Improving a small helical binder, one step at a time

The target is the gamma-glutamylcyclotransferase AIG2-like domain-containing protein from a Planctomycetia bacterium, shown here as a sequence that may be one domain of it. The binder is a 94-residue minibinder. Both are numbered sequentially along the chains below.

Target sequence: MPAPPRHLFVYGTLRPALASGESRRLIHGLHVTGNATVPGRLYDLGDYPGLTAGHGLVHGDVLEIDQPERLTALDAYEECGGPQPLFYREQAVATFPDGQCLPVWIYRYGQSIQNAQLLPHGDYARQWKAARG

Starting binder sequence: SLEEKLEGLREAREIVEKYEKEDEEIVGNEPLDLEVLRFIHKIILLAEDDEEAFNELVEIRVMVAKGEVKTLKEAGEKLRGIVEYLIEKAEAQQ

Backbone model:
Amino acid sequence: MPAPPRHLFVYGTLRPALASGESRRLIHGLHVTGNATVPGRLYDLGDYPGLTAGHGLVHGDVLEIDQPERLTALDAYEECGGPQPLFYREQAVATFPDGQCLPVWIYRYGQSIQNAQLLPHGDYARQWKAARG
Amino acid sequence: SLEEKLEGLREAREIVEKYEKEDEEIVGNEPLDLEVLRFIHKIILLAEDDEEAFNELVEIRVMVAKGEVKTLKEAGEKLRGIVEYLIEKAEAQQ
């Protein structure tokens, strides 16, 4: 039986360059393995992005999880509990620019994307920069 | 190019055929596990213009990472039909 992933792929407000306030505190001290992609679709939900399964690539960063308690705090931040989870923590495979790959956790958006804007480039940093620019 | 895509897909078919002859365990063999994940990624890149094939390949890749596909033979068996389909589609476009 393979061990669960020891890494987390972040694509939105938990990305080190985008994190502020609580999100910065949640990822504080975690080693950044590098930039990577995972397959999927990325939507702009106003205050944060959401990743869904589907045809496309999503850009983000891979963080090394230091202790299991870190994931507990991150799950709470992502509202993974309750009857209508905002996000689900799921396994995926991240691919780095050199072609190496790594099993990771991701937070998949768990609500309707009916009214959300698809980000065809799959990179929330571009969207975030454009909104501030 | 279409020629490069066909060459890559035919090479992938050869690797799939080798996998189908092997009972080697992927689970518990991290170097082999990562090799299989990288191999499937190369096929995914060759399937970027076919949404259904892309999504199926991604699903298989995740199954390998989760240990649900245990041997090279199992991986090859899951990949065979998709690779053959992609080759036939590309040949029809020549």

Every structure and every binding effect described here comes from computation, and nothing has been measured in a laboratory.

In the starting model, the binder lays two helices and the loops beside them against strands and a loop of the target. From helix 2, L37 sits against the target's V93 and C101, and H41 rests on the target's T95. Helix 3 supplies most of the rest. Its F54 covers the target's P39 and H55, V58 also meets P39, and E51 lies against H55. N55 touches the target's G54 and hydrogen-bonds through its side chain to the backbone of H55. Further along, R61 packs against V93 and hydrogen-bonds to T95, while K66 lies on Q91. Between the helices, the backbone of the binder's E48 hydrogen-bonds to H55, and in an earlier loop V27 touches the target's M1. The surface is thus a mix: greasy patches around P39, V93 and C101, and polar groups around H55 and T95.

Each step below makes one or two changes to the best design so far, called the reference. A change is carried forward only if the prediction improves.

Step 1 makes two changes in helix 3, E51R and F54Y. With both introduced, the predicted affinity of the binder for the target falls sharply, so the reference stays as it is. Before the changes, E51 lies against the target's H55 and F54 covers P39 and H55. Afterwards the model cannot place these residues dependably, so no new contacts can be read. Reversing the charge beside H55 may be part of the trouble, but the two changes came together and neither can be blamed alone.

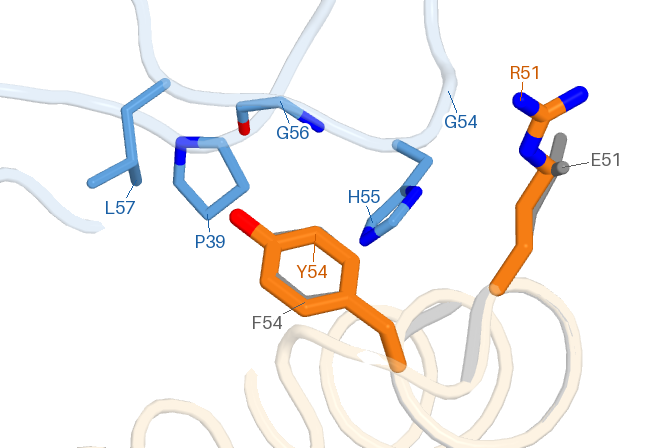
E51R and F54Y laid onto the earlier design's pose, with the old side chains in gray, the new ones in orange and the target's P39, G54, H55, G56 and L57 in blue. Only one of the repeated predictions is pictured each time, with dashes for its possible hydrogen bonds; only those that persist from model to model count as bonds in the text.

Step 2 pairs E25V, in a loop, with A53S, in helix 3. Here's my read on the pair: probably a clear gain in predicted affinity, and both changes join the reference. Neither position has a lasting contact with the target, before or after. The contacts therefore don't explain the gain, and nothing here shows which change brings it.

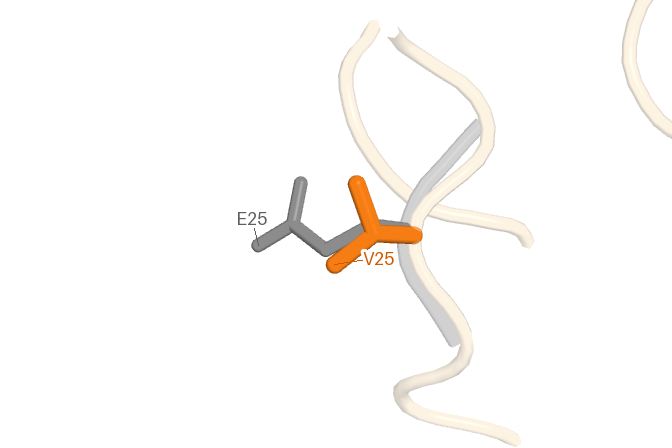
E25V in the binder, with no target residue close enough to be drawn.

Step 3 changes F54 in helix 3 to tyrosine, F54Y, this time alone. The variant is likely looser than the reference, by a plain margin in the prediction, and the change is dropped. In the reference, F54 packs against the target's P39, H55 and G56. Y54 keeps P39 and H55 and adds a side-chain hydrogen bond to the backbone of G56. The new bond evidently doesn't pay for itself in the model, perhaps because the added hydroxyl makes a greasy contact more polar.

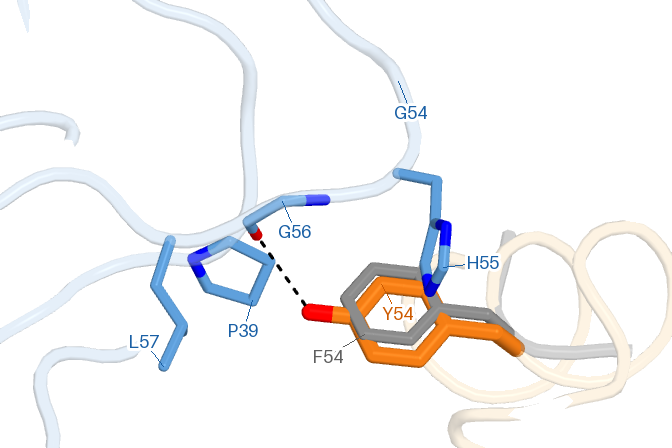
F54Y in helix 3, with the target's P39, G54, H55, G56 and L57.

Step 4 combines E48D, in the loop before helix 3, with F54L. Together they leave the binder's predicted hold on the target much looser than the reference's, and neither is kept. E48 begins with a backbone hydrogen bond to the target's H55, and F54 with its packing on P39, H55 and G56. Neither set of contacts can be traced with confidence in the variant. Leucine is greasy but lacks phenylalanine's flat aromatic ring, which may matter here, though E48D could equally be at fault.

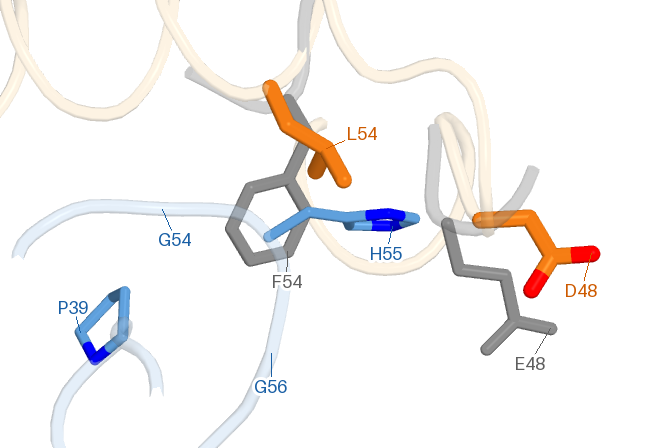
E48D and F54L laid onto the earlier design's pose, with the target's P39, G54, H55 and G56.

Step 5 brings in two phenylalanines, L37F in helix 2 and E51F in helix 3. The verdict on the pair is much reduced binding, as predicted, and the reference is unchanged. L37 had been packing on the target's C101 and E51 on H55, and the model gives no reliable placement for either replacement. L37F adds bulk and E51F trades a charge for a greasy ring. Either might be costly, and the step can't separate them.

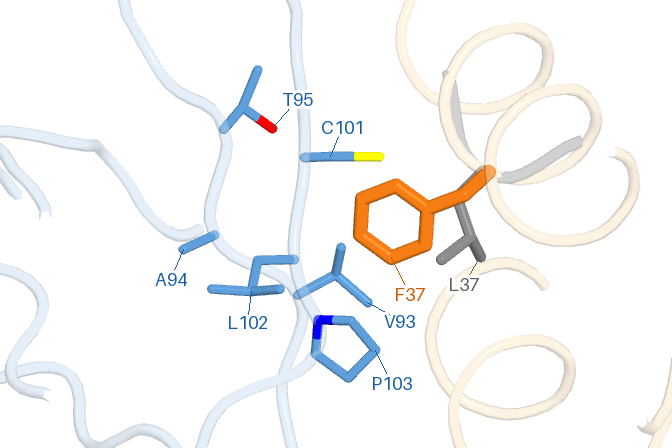
L37F laid onto the earlier design's pose, with the target's V93, A94, T95, C101, L102 and P103.

Step 6 is a single change in helix 2, R38W. With it introduced, the predicted affinity drops a long way, and R38 stays. In the reference, R38 only grazes the target's G99, Q100 and C101, so there is little contact to lose. With tryptophan there, the predicted arrangement is no longer dependable. The likeliest reason is size: a large, rigid ring system may not fit beside this strand.

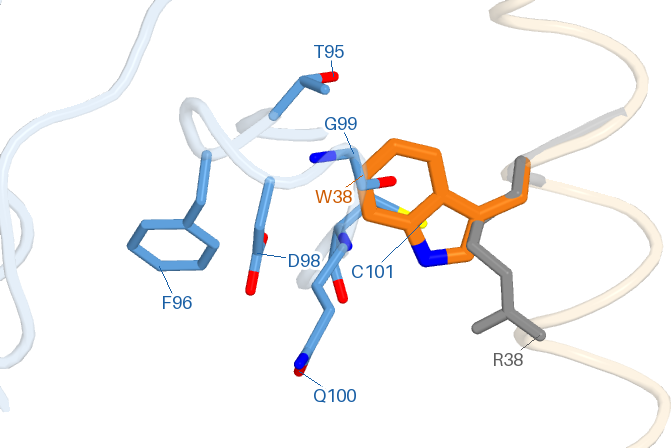
R38W laid onto the earlier design's pose, with the target's T95, F96, D98, G99, Q100 and C101.

Step 7 changes a loop glycine just after helix 3, G67P. Here's my read on it: probably a large loss in predicted affinity, so the glycine is kept. G67 makes only a glancing contact with the target's P2, and no trustworthy contact can be assigned to P67. That small contact hardly accounts for the drop. Proline restricts the backbone far more than glycine does, so the loop may no longer take the shape the binder needs.

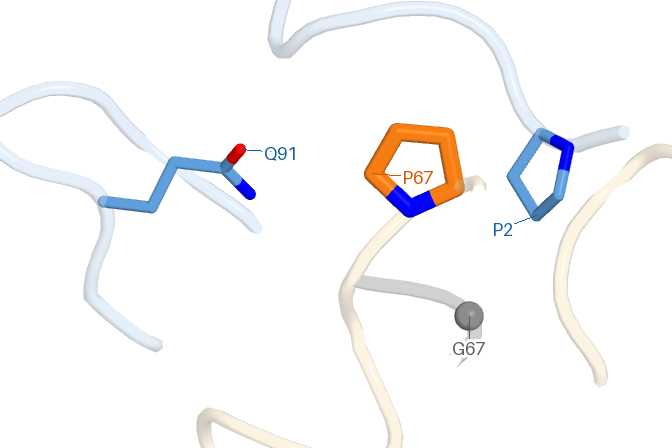
G67P in the loop after helix 3, with the target's P2 and Q91.

Step 8 replaces an acidic residue in helix 2 with a greasy one, D33L. The variant is likely tighter than the reference, a plain improvement in the prediction, and D33L is carried forward. Neither the aspartate nor the leucine holds a steady contact with the target, so the interface doesn't tell us why.

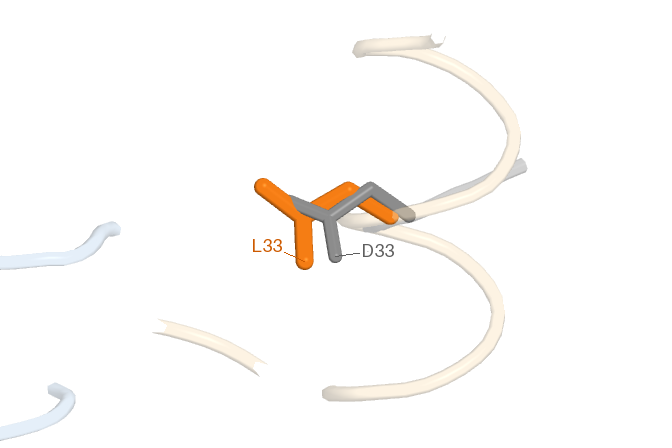
D33L in helix 2, with no target residue close enough to be drawn.

Step 9 makes two changes in helix 3, N55K and A65G. They leave the binder's predicted hold far looser than the reference's, and both are rejected. N55 starts with a side-chain hydrogen bond to the backbone of the target's H55, and A65 packs on P103. In the variant, neither contact can be assigned confidently. Lysine is longer and charged, while glycine has no side chain to offer P103. Which of these matters more is unresolved.

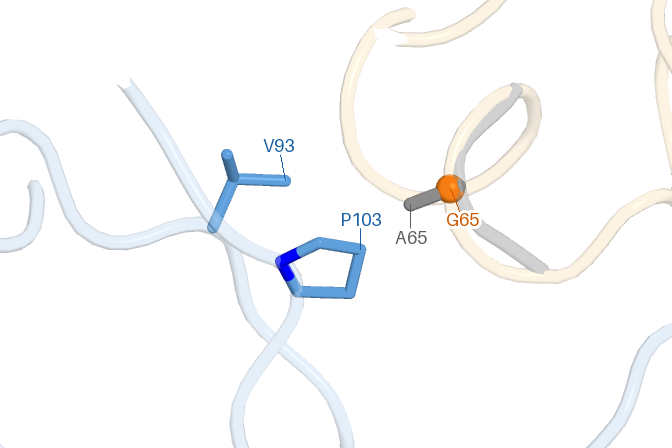
A65G laid onto the earlier design's pose, with the target's V93 and P103.

Step 10 joins L34F, in helix 2, to F54Y, in helix 3. The verdict on the pair is strongly reduced binding in the prediction, and the reference stands. L34 lightly touches the target's C101 and P103, and F34 adds only a light touch on L102. Y54 again keeps P39 and H55 and gains a hydrogen bond to the backbone of G56. F54Y also lost ground alone in step 3, so it probably contributes here, but the share due to L34F is unknown.

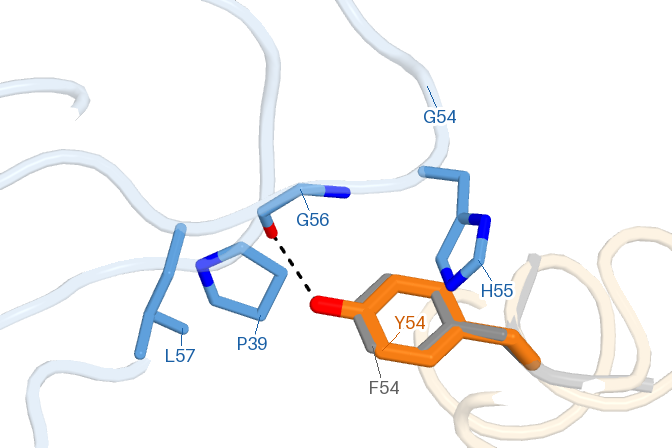
F54Y in helix 3, with the target's P39, G54, H55, G56 and L57.

Step 11 keeps to helix 2 with L34F and L37M. With both introduced, the predicted affinity falls by a plain margin, and neither is adopted. F34 gains the same faint touch on the target's L102. M37 holds on to V93 and P103 and adds C101, while nearby R38 loses its packing on C101. More contacts at one position do not guarantee a better prediction. The lost R38 contact may matter, but the evidence is thin.

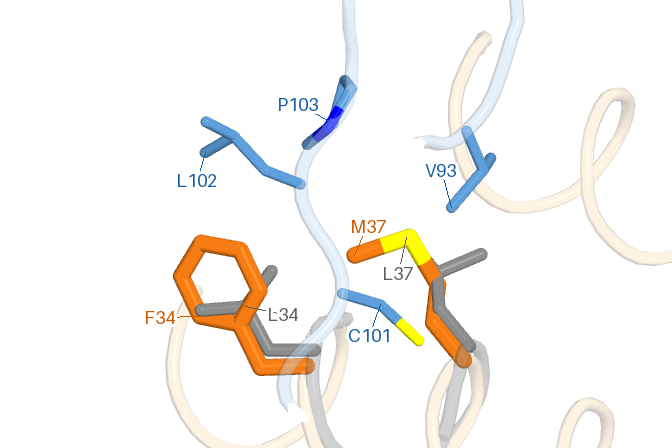
L34F and L37M in helix 2, with the target's V93, C101, L102 and P103.

Step 12 changes R61 in helix 3 to glutamine, R61Q. Here's my read on it: probably a clear gain in predicted affinity, and Q61 enters the reference. R61 packs on the target's V93 and hydrogen-bonds to T95. Q61 keeps the V93 packing but gives up that bond, and the binder's H41 now hydrogen-bonds to T95 instead. It may be that a shorter, uncharged side chain suits this spot better while H41 serves the threonine.

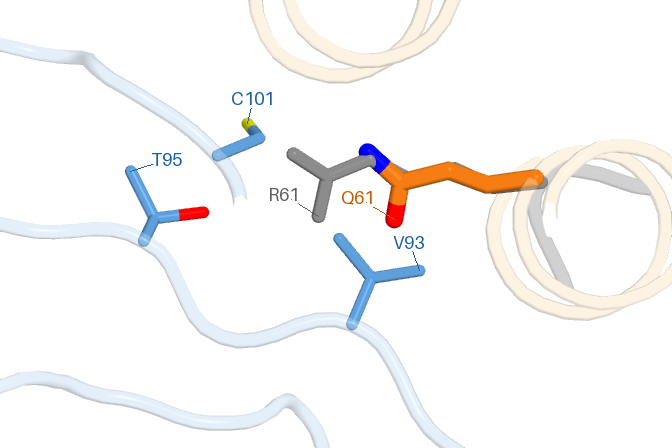
R61Q in helix 3, with the target's V93, T95 and C101.

Step 13 reverses a charge in helix 2, R38E. The variant is likely on par with the reference in the prediction, so the reference is left alone. R38 packs on the target's G99, Q100 and C101 and hydrogen-bonds to Q100. E38 keeps only the packing on Q100 and C101, while N55 gains a contact with G54. A positive charge at 38 therefore seems unnecessary.

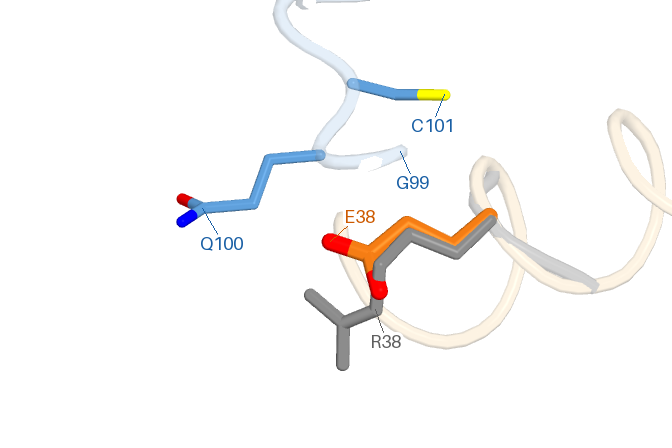
R38E in helix 2, with the target's G99, Q100 and C101.

Step 14 pairs V27I, in a loop, with R38Q, in helix 2. They leave the predicted hold about as it was, and neither is taken up. V27 only grazes the target's P2, and I27 has no lasting contact. Q38 packs on G99 but loses the contacts with Q100 and C101, including the hydrogen bond. These contacts at the edge seem to carry little weight, unless the two changes offset each other.

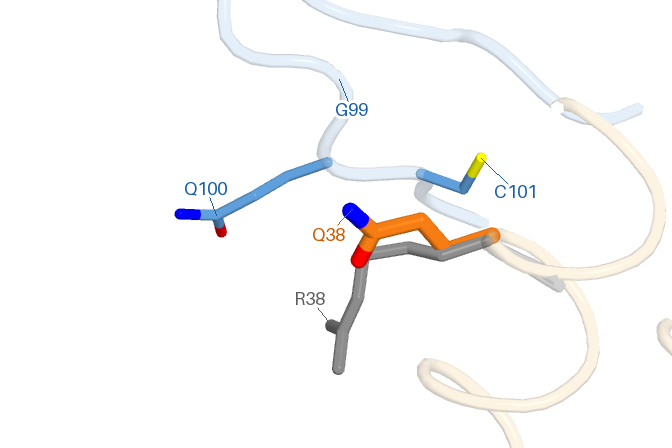
R38Q in helix 2, with the target's G99, Q100 and C101.

Step 15 trims a side chain in helix 2, H41S. The verdict is essentially unchanged binding, as predicted, and H41 stays in the reference. H41 packs on the target's T95 and C101 and hydrogen-bonds to T95. S41 gives up the packing but keeps the bond. Elsewhere, N55 gains a side-chain hydrogen bond to the backbone of H55, and R38 loses its bond to Q100. A small polar group may be enough to serve T95.

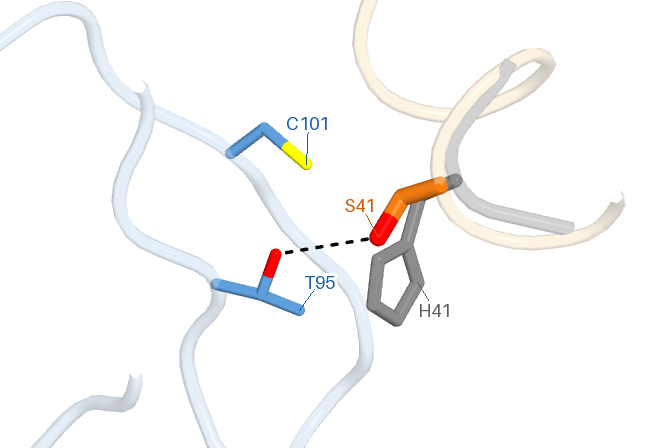
H41S in helix 2, with the target's T95 and C101.

Step 16 combines E48R, in the loop before helix 3, with A65F, in helix 3. With both introduced, the predicted affinity falls steeply, and the reference is unchanged. R48 keeps the backbone hydrogen bond to the target's H55. F65 reaches Q91, A92 and V93 as well as P103, where A65 packs on P103 alone, and R38 loses its packing on Q100. The large ring may crowd a place that suits a small residue, but the reversed charge at 48 could also contribute.

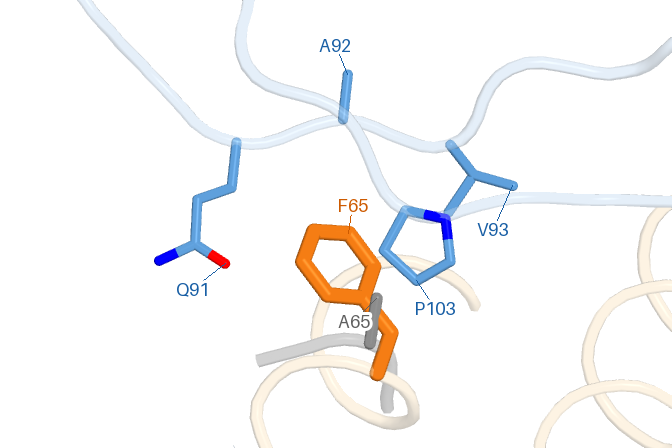
A65F in helix 3, with the target's Q91, A92, V93 and P103.

The best design overall is the reference left by step 12. It carries E25V, A53S, D33L and R61Q, and is predicted to bind far better than the starting design. Only position 61 of these four touches the target, so much of the predicted gain has no explanation in the contacts.

Final binder sequence: SLEEKLEGLREAREIVEKYEKEDEVIVGNEPLLLEVLRFIHKIILLAEDDEESFNELVEIQVMVAKGEVKTLKEAGEKLRGIVEYLIEKAEAQQ

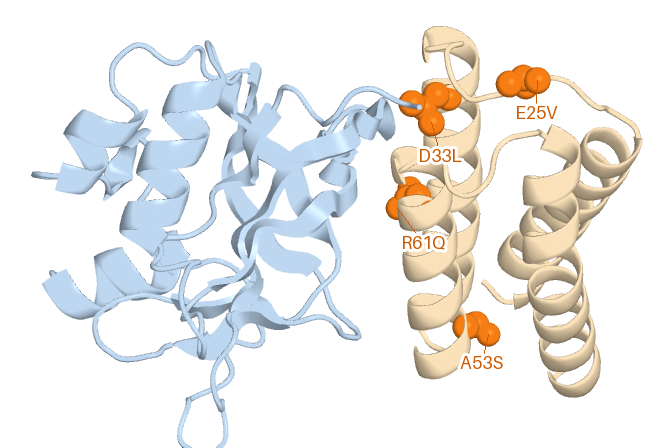
The whole final complex, with the target in pale blue, the binder in pale orange and the side chains that differ from the start as orange spheres.

What does this target want from a binder? The predictions favor a greasy, aromatic residue at 54, set against the target's P39 and H55. Phenylalanine does better than tyrosine there, even though tyrosine gains a hydrogen bond. Leucine at 37 suits the patch formed by V93, C101 and P103; methionine and phenylalanine appeared there only in losing pairs, so the case against them is suggestive. V58 on P39 and K66 on Q91 complete the contact, but neither was varied.

Around the polar parts of the site, the predictions favor a side chain at 41 that can hydrogen-bond to T95, and histidine and serine do about equally well. At 61, neutral glutamine is preferred to arginine. Near H55, the design keeps glutamate at 51, asparagine at 55 and the backbone hydrogen bond from 48. Every replacement at these three positions was tested alongside another change, so their individual importance is uncertain.

Size deserves care. Position 38 accepts arginine or glutamate, and probably glutamine, but not tryptophan. Alanine at 65 looks well matched to P103, since both glycine and phenylalanine featured in steep losses, though never alone. Phenylalanine at 34 is also doubtful for the same reason. Glycine at 67 is best left in place, as proline there is predicted to be very costly. Finally, changes away from the interface can matter: D33L helps in the model without touching the target, as does the pair E25V and A53S.